How can an antibody grip a surface where exposed hydrophobic groups sit among charges and bare backbone? It must cover the greasy parts while giving polar groups partners to replace the water they lose. The target here was a DUF952 domain-containing protein from Sphingosinicellaceae, and the binder an antibody Fv. Every structure and outcome below came from prediction, not laboratory measurement.

Target sequence: MTPPDTSIVKLLRAEEWAAFEAAGEFAGSADDLRDGYIHISPPDQVAGTAAKWFAGENGLMAVTFDAATLGPDLRWEPARGGVLFPHLYRPLRLDEVVSATLYNGSEA

Starting Fv: VH: EVQLQQSGPELVKPGASVKISCKTSGYTSTSYYMYWVKQSLGKSLEWIGGNIPLYDDTTYKQFFKGKATLTVDKSSSTAYMELRSLTSEDSAVYYCARGAGIGGPKKDFWGQGTSVTVSS VL: DIVMTQSQKFMSTSVGDRVSVTCKSSQNVDSYVAWYQQKPGQSPKALIYSASTRFSGVPDHFTGSGSGTDFTLTISNVQSADLAEYFCQQTDDDTYTFGGGTKLEIK

This is the structural model for those sequences.
């Protein structure tokens, strides 16, 4: 299966992923709610997100979505390094997940 | 329409405590961020801390730990800030604010402010 | 704490002018800067987040720019209703530091 050209990735803690699976939707992490949108990363920014916001954490899930299918509540807004990041202004839905894999953040 | 109504002005003695209320209306979601800001007369704004009702999560700026206690009563949609061991340095206008929840427009909402005057 | 410096404490301008309010952070904050407006006798109101993105309902004559350490709020075609104090804020770390404010007076 070929990933969509518009792949974007949400890093979730193991317990957040489990709750997302069980409920069928994800209302946002504590940081997401503080900022008022769900933070998602372009694929080439995932390592930077993990380093800045999840340093020292293990067991993260890399959950992939197709940005082209998320609709108008997805906005691309400046963030780290002035790069546009996808921000979602509604809960994520489980049926929008393209894949979910264990994040293996190698330092090398 | 979202509205935040704060309790009225407080004139208090040094060493006392005060509890400021901030009632929200026109909003039924629990997925929002409530926070508090201090503004001393003619001065800048200072973030004190905030609550996330969905997670019962409360965070404080380090300087305000031990000075401020933030709580939320979800059933009445009212946030509270208690300031303890007041000194003249605590005299200020205190604002509550609510960030947008996940969903709807990116917009903040502010209370009208509560003046606290600590006089010897 | 990250220090946010607004070197202009007071500015005077005229209706129709273009004015720029500057803000400098003591360290790199990427694009994690917000701008607030506080009109006389009123509560603050958010204008800009992520350095350049307007909050809902904010007029497009408010423009934010910058990244790293140097940030600017530009008010084009200044109107009498823009009489206010303007504050920057870093949102990069959990200290959420505000600048000292820039008071804009309109003749």
């Amino acid at each position: 299966m070929t990933p969509p050209d518009t792949s974007i990735v949400k890093l979730l803690r193991a317990e957040e992923w489990a709750a997302f699976e069980a409920a069928g939707e994800f209302a946002g992490s504590a940081d997401d709610l503080r900022d008022g949108y769900i933070h998602i990363s372009p694929p080439d920014q995932v390592a930077g997100t993990a380093a800045k916001w999840f340093a020292g954490e293990n067991g993260l899930m890399a959950v992939t979505f197709d940005a082209a299918t998320l609709g108008p509540d997805l906005r691309w807004e400046p963030a780290r390094g002035g790069v546009l990041f996808p921000h979602l202004y509604r809960p994520l839905r489980l049926d929008e997940v393209v894949s979910a894999t264990l994040y293996n953040g190698s330092e090398a | 329409e979202v509205q935040l109504q704060q309790s009225g002005p407080e004139l208090v003695k040094p060493g006392a405590s005060v509890k400021i209320s901030c009632k929200t209306s026109g909003y039924t979601s629990t997925s929002y961020y409530m926070y508090w800001v201090k503004q001393s007369l003619g001065k800048s704004l200072e973030w004190i801390g905030g609550n996330i009702p969905l997670y019962d999560d409360t965070t404080y700026k380090q300087f305000f730990k031990g000075k401020a206690t933030l709580t939320v009563d979800k059933s009445s949609s009212t946030a509270y800030m208690e300031l303890r061991s007041l000194t003249s340095e605590d005299s200020a206008v205190y604002y509550c604010a609510r960030g947008a929840g996940i969903g709807g427009p990116k917009k903040d909402f502010w209370g009208q402010g509560t003046s606290v005057t600590v006089s010897s | 704490d990250i220090v946010m410096t607004q070197s202009q404490k007071f500015m005077s301008t005229s209706v129709g002018d273009r004015v720029s309010v500057t803000c400098k952070s003591s360290q790199n904050v990427d694009s994690y800067v917000a701008w607030y407006q506080q009109k006389p006798g009123q509560s603050p109101k958010a204008l800009i987040y992520s350095a350049s993105t307007r909050f809902s309902g904010v007029p497009d004559h408010f423009t934010g720019s910058g990244s790293g350490t140097d940030f600017t709020l530009t008010i084009s075609n200044v109107q009498s209703a823009d009489l206010a104090e303007y504050f920057c804020q870093q949102t990069d770390d959990d200290t959420y530091t505000f600048g000292g404010g820039t008071k804009l007076e309109i003749k």

Numbering runs sequentially along each chain, and binder residues are marked VH or VL. Initially, CDR-H2 lay against the target helix bearing Ala30, Leu33 and Arg34, CDR-H3 reached target Tyr37 and Tyr89, and VL met the stretch from target Glu77 to Gly81. Each mutant was compared with the baseline, the best design so far.

The first mutant carried VL Asp30→Gln and Tyr32→Glu. The predicted verdict was a large loss. In CDR-L1, both original residues had packed against target Arg80 and hydrogen-bonded to nearby backbone, with the tyrosine also touching target Trp53. The mutant had no reliable pose. Losing the aromatic surface may have mattered, but the substitutions could not be separated.

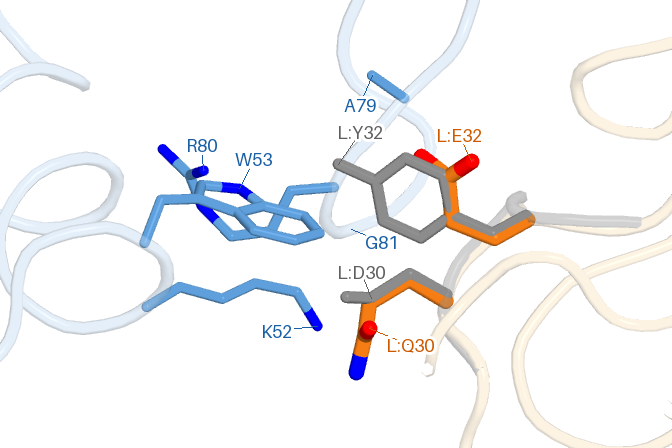
VL Asp30→Gln and Tyr32→Glu overlaid on the baseline pose near target Trp53 and Arg80, with old side chains gray, new ones orange and target residues blue. Here and below, any dashes link polar atoms that lie close in one sampled model; the text counts only contacts that most of the models share.

The bottom line on VH Lys106→Pro with Asp108→Met, both in CDR-H3, was much poorer predicted binding. The lysine had hydrogen-bonded to target Asp35's backbone and rested against target Tyr37 and Tyr89; the aspartate had no steady contact. Proline donates no hydrogen bond and constrains a loop, which might explain why no clear pose emerged.

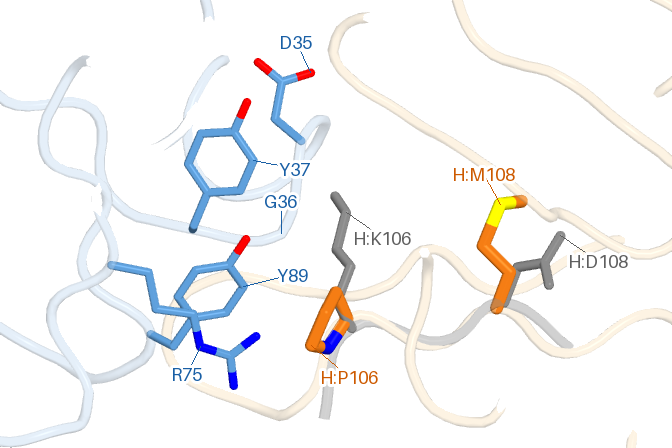
VH Lys106→Pro and Asp108→Met overlaid on the baseline pose near target Asp35, Tyr37 and Tyr89.

With VH Ala100→Tyr, VL Tyr49→Ser and VL Asp92→Ile, affinity was expected to fall. VH Ala100 had lacked steady contacts, but framework VL Tyr49 had packed on target Tyr37 and hydrogen-bonded to target Glu77 and Tyr89, while VL Asp92 formed a salt bridge with target Lys52. Docking became uncertain, perhaps because serine lacks the reach and isoleucine the charge.

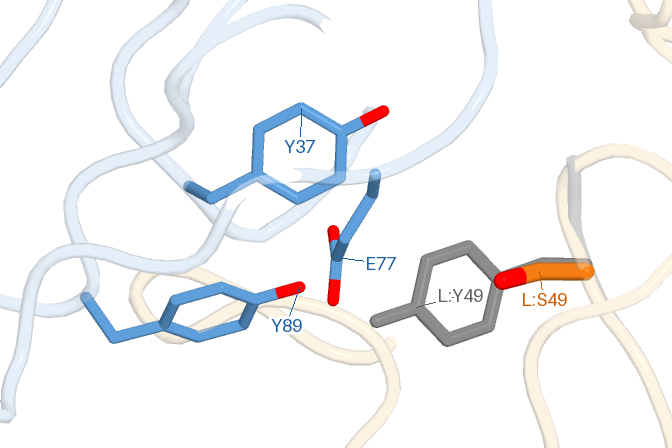
VL Tyr49→Ser overlaid on the baseline pose beside target Tyr37, Glu77 and Tyr89.

Together, VH Asp57→Glu, Gly99→Val and Gly101→Met amounted to a steep predicted downgrade. The aspartate had paired with target Arg34, VH Gly101 had grazed target Gly36, and VH Gly99 had no steady partner. No dependable pose remained, and the old contacts did not explain why.

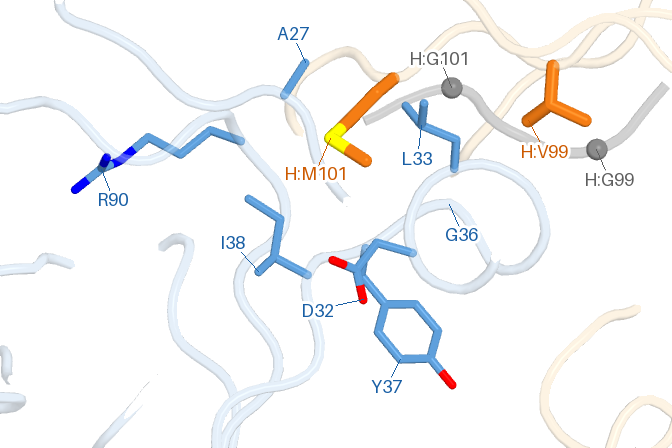
VH Gly99→Val and Gly101→Met near target Leu33, Gly36 and Tyr37.

Applied to the baseline, VH Leu54→Ile with Ile102→Met was predicted to be detrimental. The methionine kept the isoleucine's partners, including target Leu33, Tyr37 and Ile38. At VH position 54, however, packing on target Leu33 dwindled to a graze. Isoleucine branches closer to the backbone than leucine and may have fitted less well, although neither substitution was tested alone.

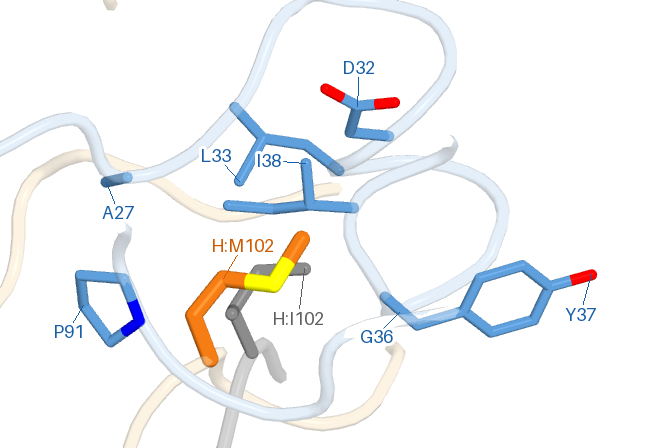
VH Ile102→Met among target Leu33, Gly36, Tyr37 and Ile38.

VH Tyr55→Phe, VH Asp57→Ser and VL Ser50→Ile drew a verdict of heavy predicted loss. The originals had hydrogen-bonded to target Gly28's backbone, paired with target Arg34 and hydrogen-bonded to target Pro78's backbone, respectively. Removing two hydroxyls and a charge together plausibly explained the unsettled pose.

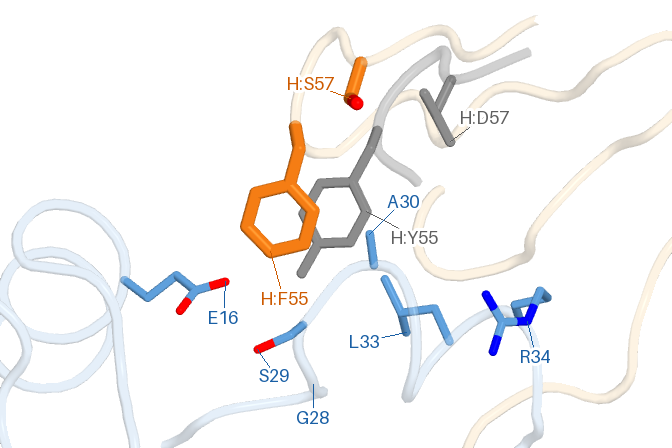
VH Tyr55→Phe and Asp57→Ser near target Gly28, Ala30, Leu33 and Arg34.

For VH Gly101→Asn with Lys106→Leu, the upshot was far weaker modelled binding, with no trustworthy placement. The glycine had only brushed target Gly36. Leucine offers hydrocarbon for the target's tyrosines but cannot reproduce lysine's bond to target Asp35's backbone, a possible cause.

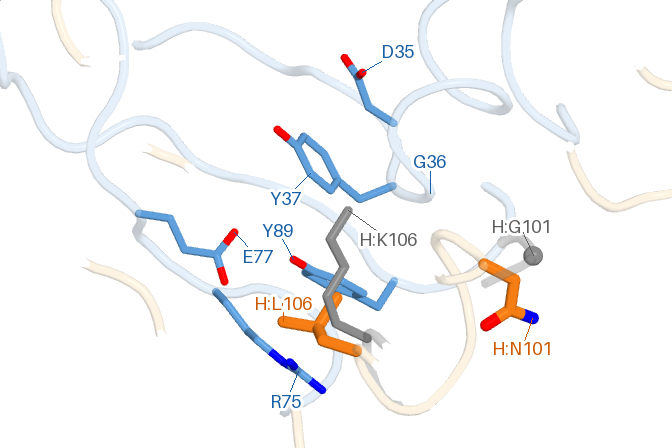
VH Gly101→Asn and Lys106→Leu overlaid on the baseline pose near target Asp35, Gly36 and Tyr89.

When the binder carried VH Tyr55→His, VH Lys106→Arg and VL Asp92→Val, predicted affinity dropped sharply. Histidine is shorter than the tyrosine that had reached target Gly28, arginine has a broader tip than the lysine at target Asp35, and valine cannot pair with target Lys52. Without a credible pose, any of these could have been responsible.

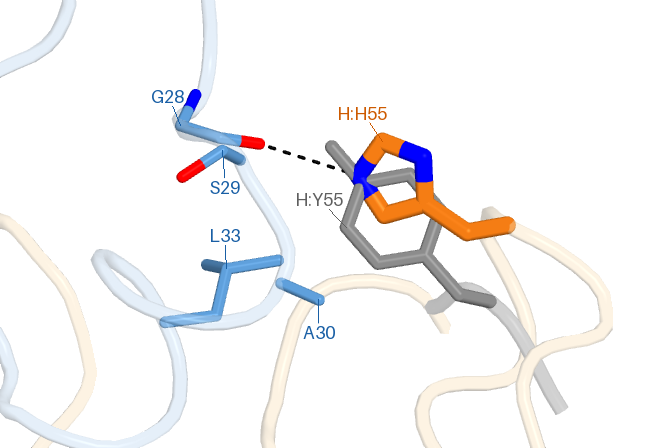
VH Tyr55→His beside target Gly28, Ser29, Ala30 and Leu33.

The mutant with VH Tyr55→Arg, Gly101→Leu and Gly103→Arg was a predicted downgrade. It docked differently. VH Arg55 left the helix for a salt bridge with target Glu77, and VH Leu101 packed on target Trp76 and Leu84. VH position 103 traded a backbone bond with target Tyr89 for bonds near the target's N-terminus. New contacts did not guarantee a better interface.

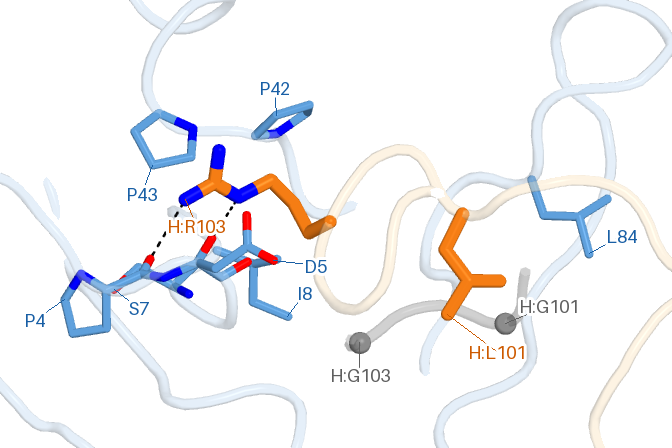
VH Gly101→Leu and Gly103→Arg, with the old binder laid onto the new pose, near target Pro4, Asp5, Ser7 and Leu84.

Introducing VH Gly101→Lys with Lys106→Leu was predicted to be strongly detrimental. The pose was again unresolved, so a lysine beside target Gly36 apparently did not compensate for the one removed from target Asp35. Suspicion fell on the recurring leucine, though it never appeared alone.

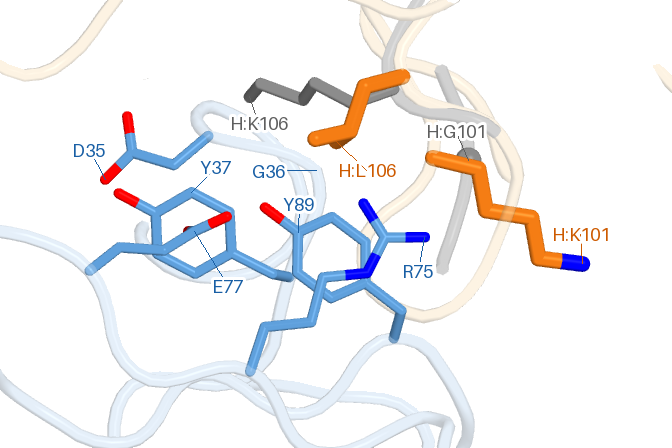
VH Gly101→Lys and Lys106→Leu overlaid on the baseline pose near target Asp35, Gly36 and Tyr37.

The next mutant combined VH Gly101→Met, VH Pro105→Glu and VL Phe55→Tyr. The predicted verdict was a gain, and it became the baseline. Methionine only skimmed target Gly36, as glycine had, and the other positions had no steady contact before or after. The contacts left the gain unexplained; a change in loop shape was one possibility.

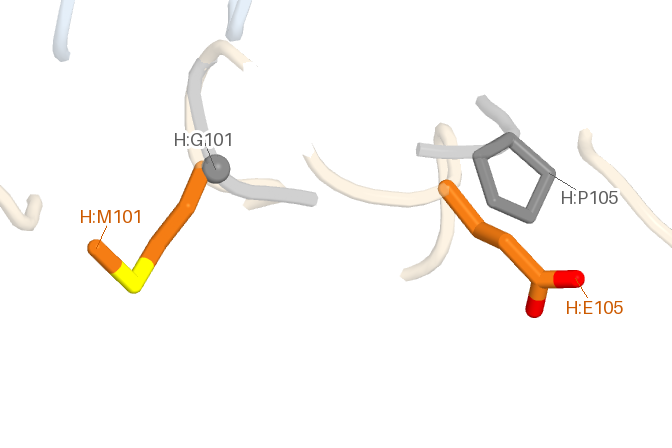
VH Gly101→Met and Pro105→Glu, with no target residue close enough to draw.

The bottom line on VH Ile52→Gly was much poorer predicted binding. This CDR-H2 isoleucine had packed against target Ala30, Leu33 and Arg34, and without it no convincing pose formed. As a lone substitution, it suggested that the helix needed hydrophobic bulk here.

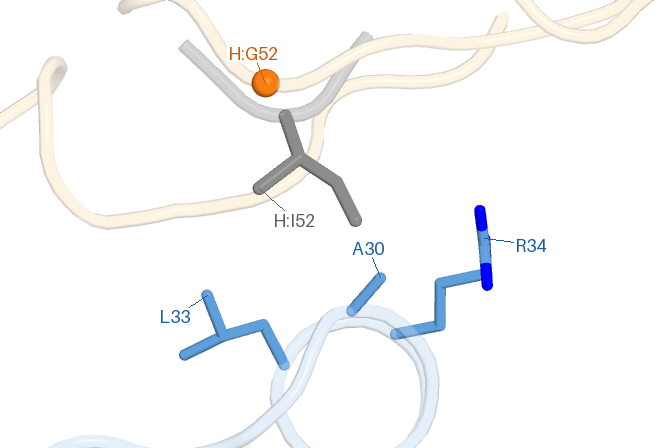
VH Ile52→Gly overlaid on the baseline pose beside target Ala30, Leu33 and Arg34.

Given VH Tyr55→Gly, VL Tyr49→Gly and VL Ser50→Ala, affinity was expected to plunge. The serine had by now only grazed the target, but the tyrosines had supplied packing and hydrogen bonds, the VH ring along the helix and the VL ring at target Tyr37, Glu77 and Tyr89. Stripping both probably explained the indeterminate pose.

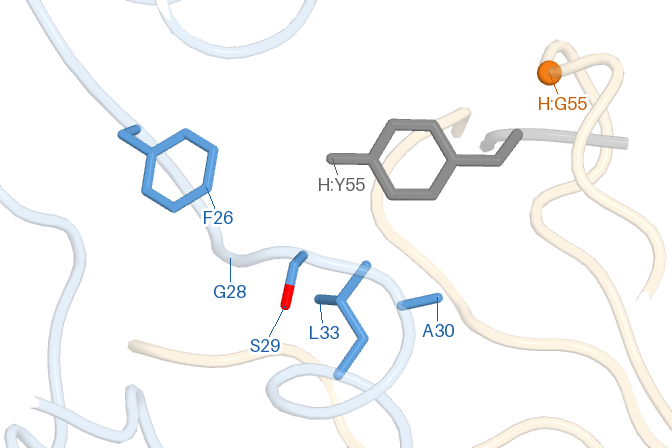
VH Tyr55→Gly near target Gly28, Ser29, Ala30 and Leu33.

VH Tyr33→Glu, in CDR-H1, came out as a major predicted downgrade. The ring had lain against target Arg34. Glutamate might have paired with that charge, yet no firm pose resulted, suggesting that aromatic packing mattered more at this position.

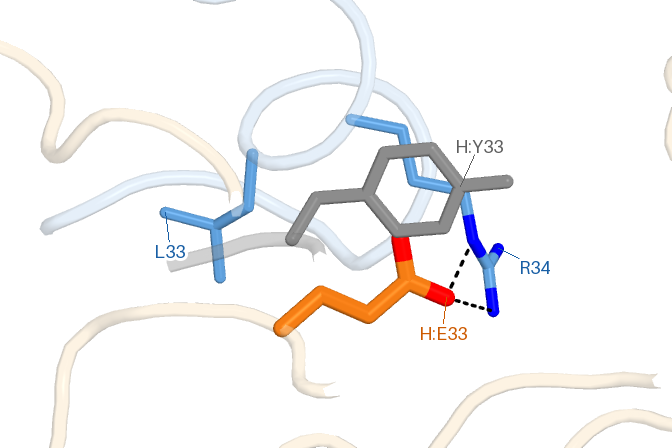
VH Tyr33→Glu beside target Leu33 and Arg34.

Applied to this baseline, VH Gly99→Val was predicted to be beneficial, and was kept. Where glycine had made no steady contact, valine lightly touched target Leu33 through Gly36. VH Met101 now packed on target Gly36, Tyr37 and Tyr89, while VH Ile102 released target Asp32, Leu33 and Gly36. Valine therefore seemed to act by repositioning CDR-H3.

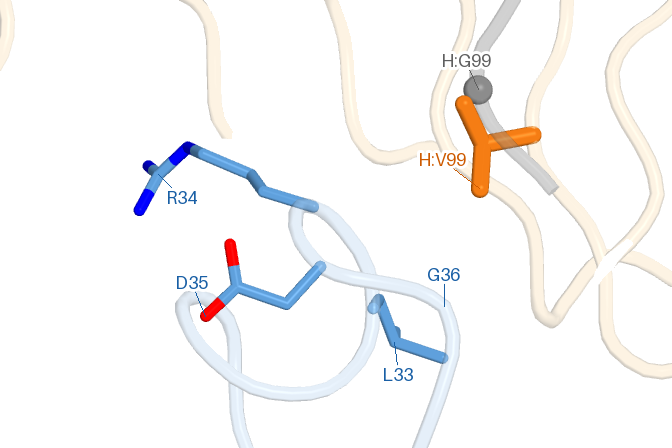
VH Gly99→Val beside target Leu33, Arg34, Asp35 and Gly36.

For VH Ser31→Gln, the predicted verdict was roughly neutral, so the baseline stood. The CDR-H1 serine had skirted target Ala27 and Leu33; glutamine packed on the former and hydrogen-bonded to target Glu25. Meanwhile VL Tyr49 lost its packing on target Tyr37, possibly cancelling the benefit.

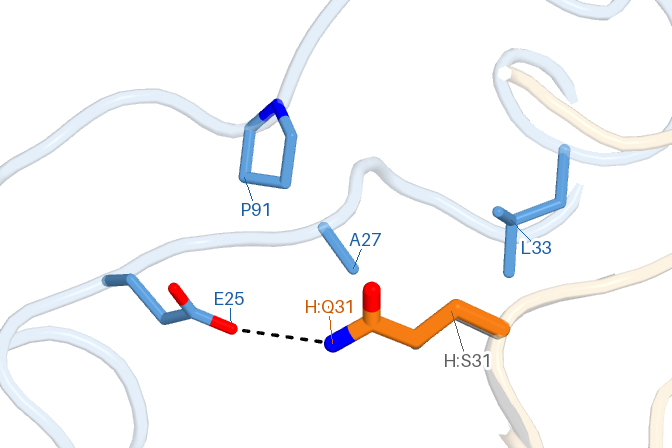
VH Ser31→Gln near target Glu25, Ala27 and Leu33.

VH Asp57→Glu with Asp108→Glu came down to improved predicted binding, and both were retained. VH position 57 kept its salt bridge to target Arg34, while VH position 108 still had no steady contact. The longer side chain may have eased the bridge's geometry in this setting, but the contacts did not identify the cause.

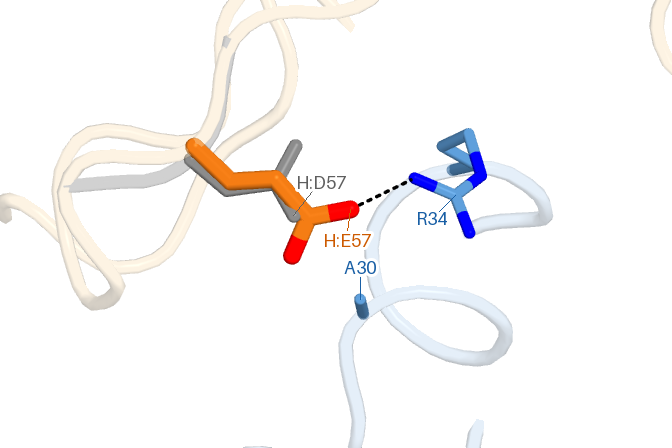
VH Asp57→Glu near target Ala30 and Arg34.

That mutant was the best overall, with a confidently modelled interface and far better predicted binding than the start. It carried VH Asp57→Glu, Gly99→Val, Gly101→Met, Pro105→Glu and Asp108→Glu, plus VL Phe55→Tyr. The first three had fared badly together in the starting Fv, so their value apparently depended on the surrounding sequence.

Final Fv: VH: EVQLQQSGPELVKPGASVKISCKTSGYTSTSYYMYWVKQSLGKSLEWIGGNIPLYDETTYKQFFKGKATLTVDKSSSTAYMELRSLTSEDSAVYYCARVAMIGGEKKEFWGQGTSVTVSS VL: DIVMTQSQKFMSTSVGDRVSVTCKSSQNVDSYVAWYQQKPGQSPKALIYSASTRYSGVPDHFTGSGSGTDFTLTISNVQSADLAEYFCQQTDDDTYTFGGGTKLEIK

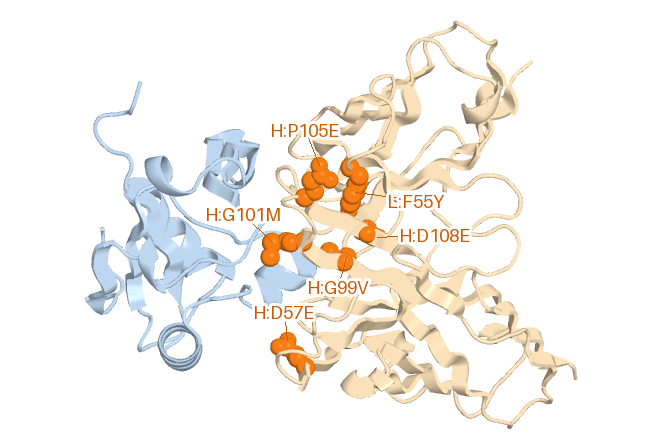
The final complex, with the target pale blue, the binder pale orange and side chains that differ from the start as orange spheres.

Against the target helix, the predictions favored an aromatic ring at VH 33, hydrophobic bulk at VH 52, leucine at VH 54, a tyrosine at VH 55 reaching target Gly28's backbone, and a carboxylate at VH 57 for target Arg34. Around target Asp35, Gly36, Tyr37 and Tyr89, they favored VH Met101 supported by VH Val99, the long hydrogen-bond donor VH Lys106, and the ring and hydroxyl of VL Tyr49. VL Asp30 remained against target Arg80.

The clearest changes to avoid were removing the side chain at VH 52 and swapping the ring at VH 33 for an acid. The predictions also discouraged replacing VH Tyr55, VH Lys106 or VL Tyr49, though that evidence came only from combined substitutions.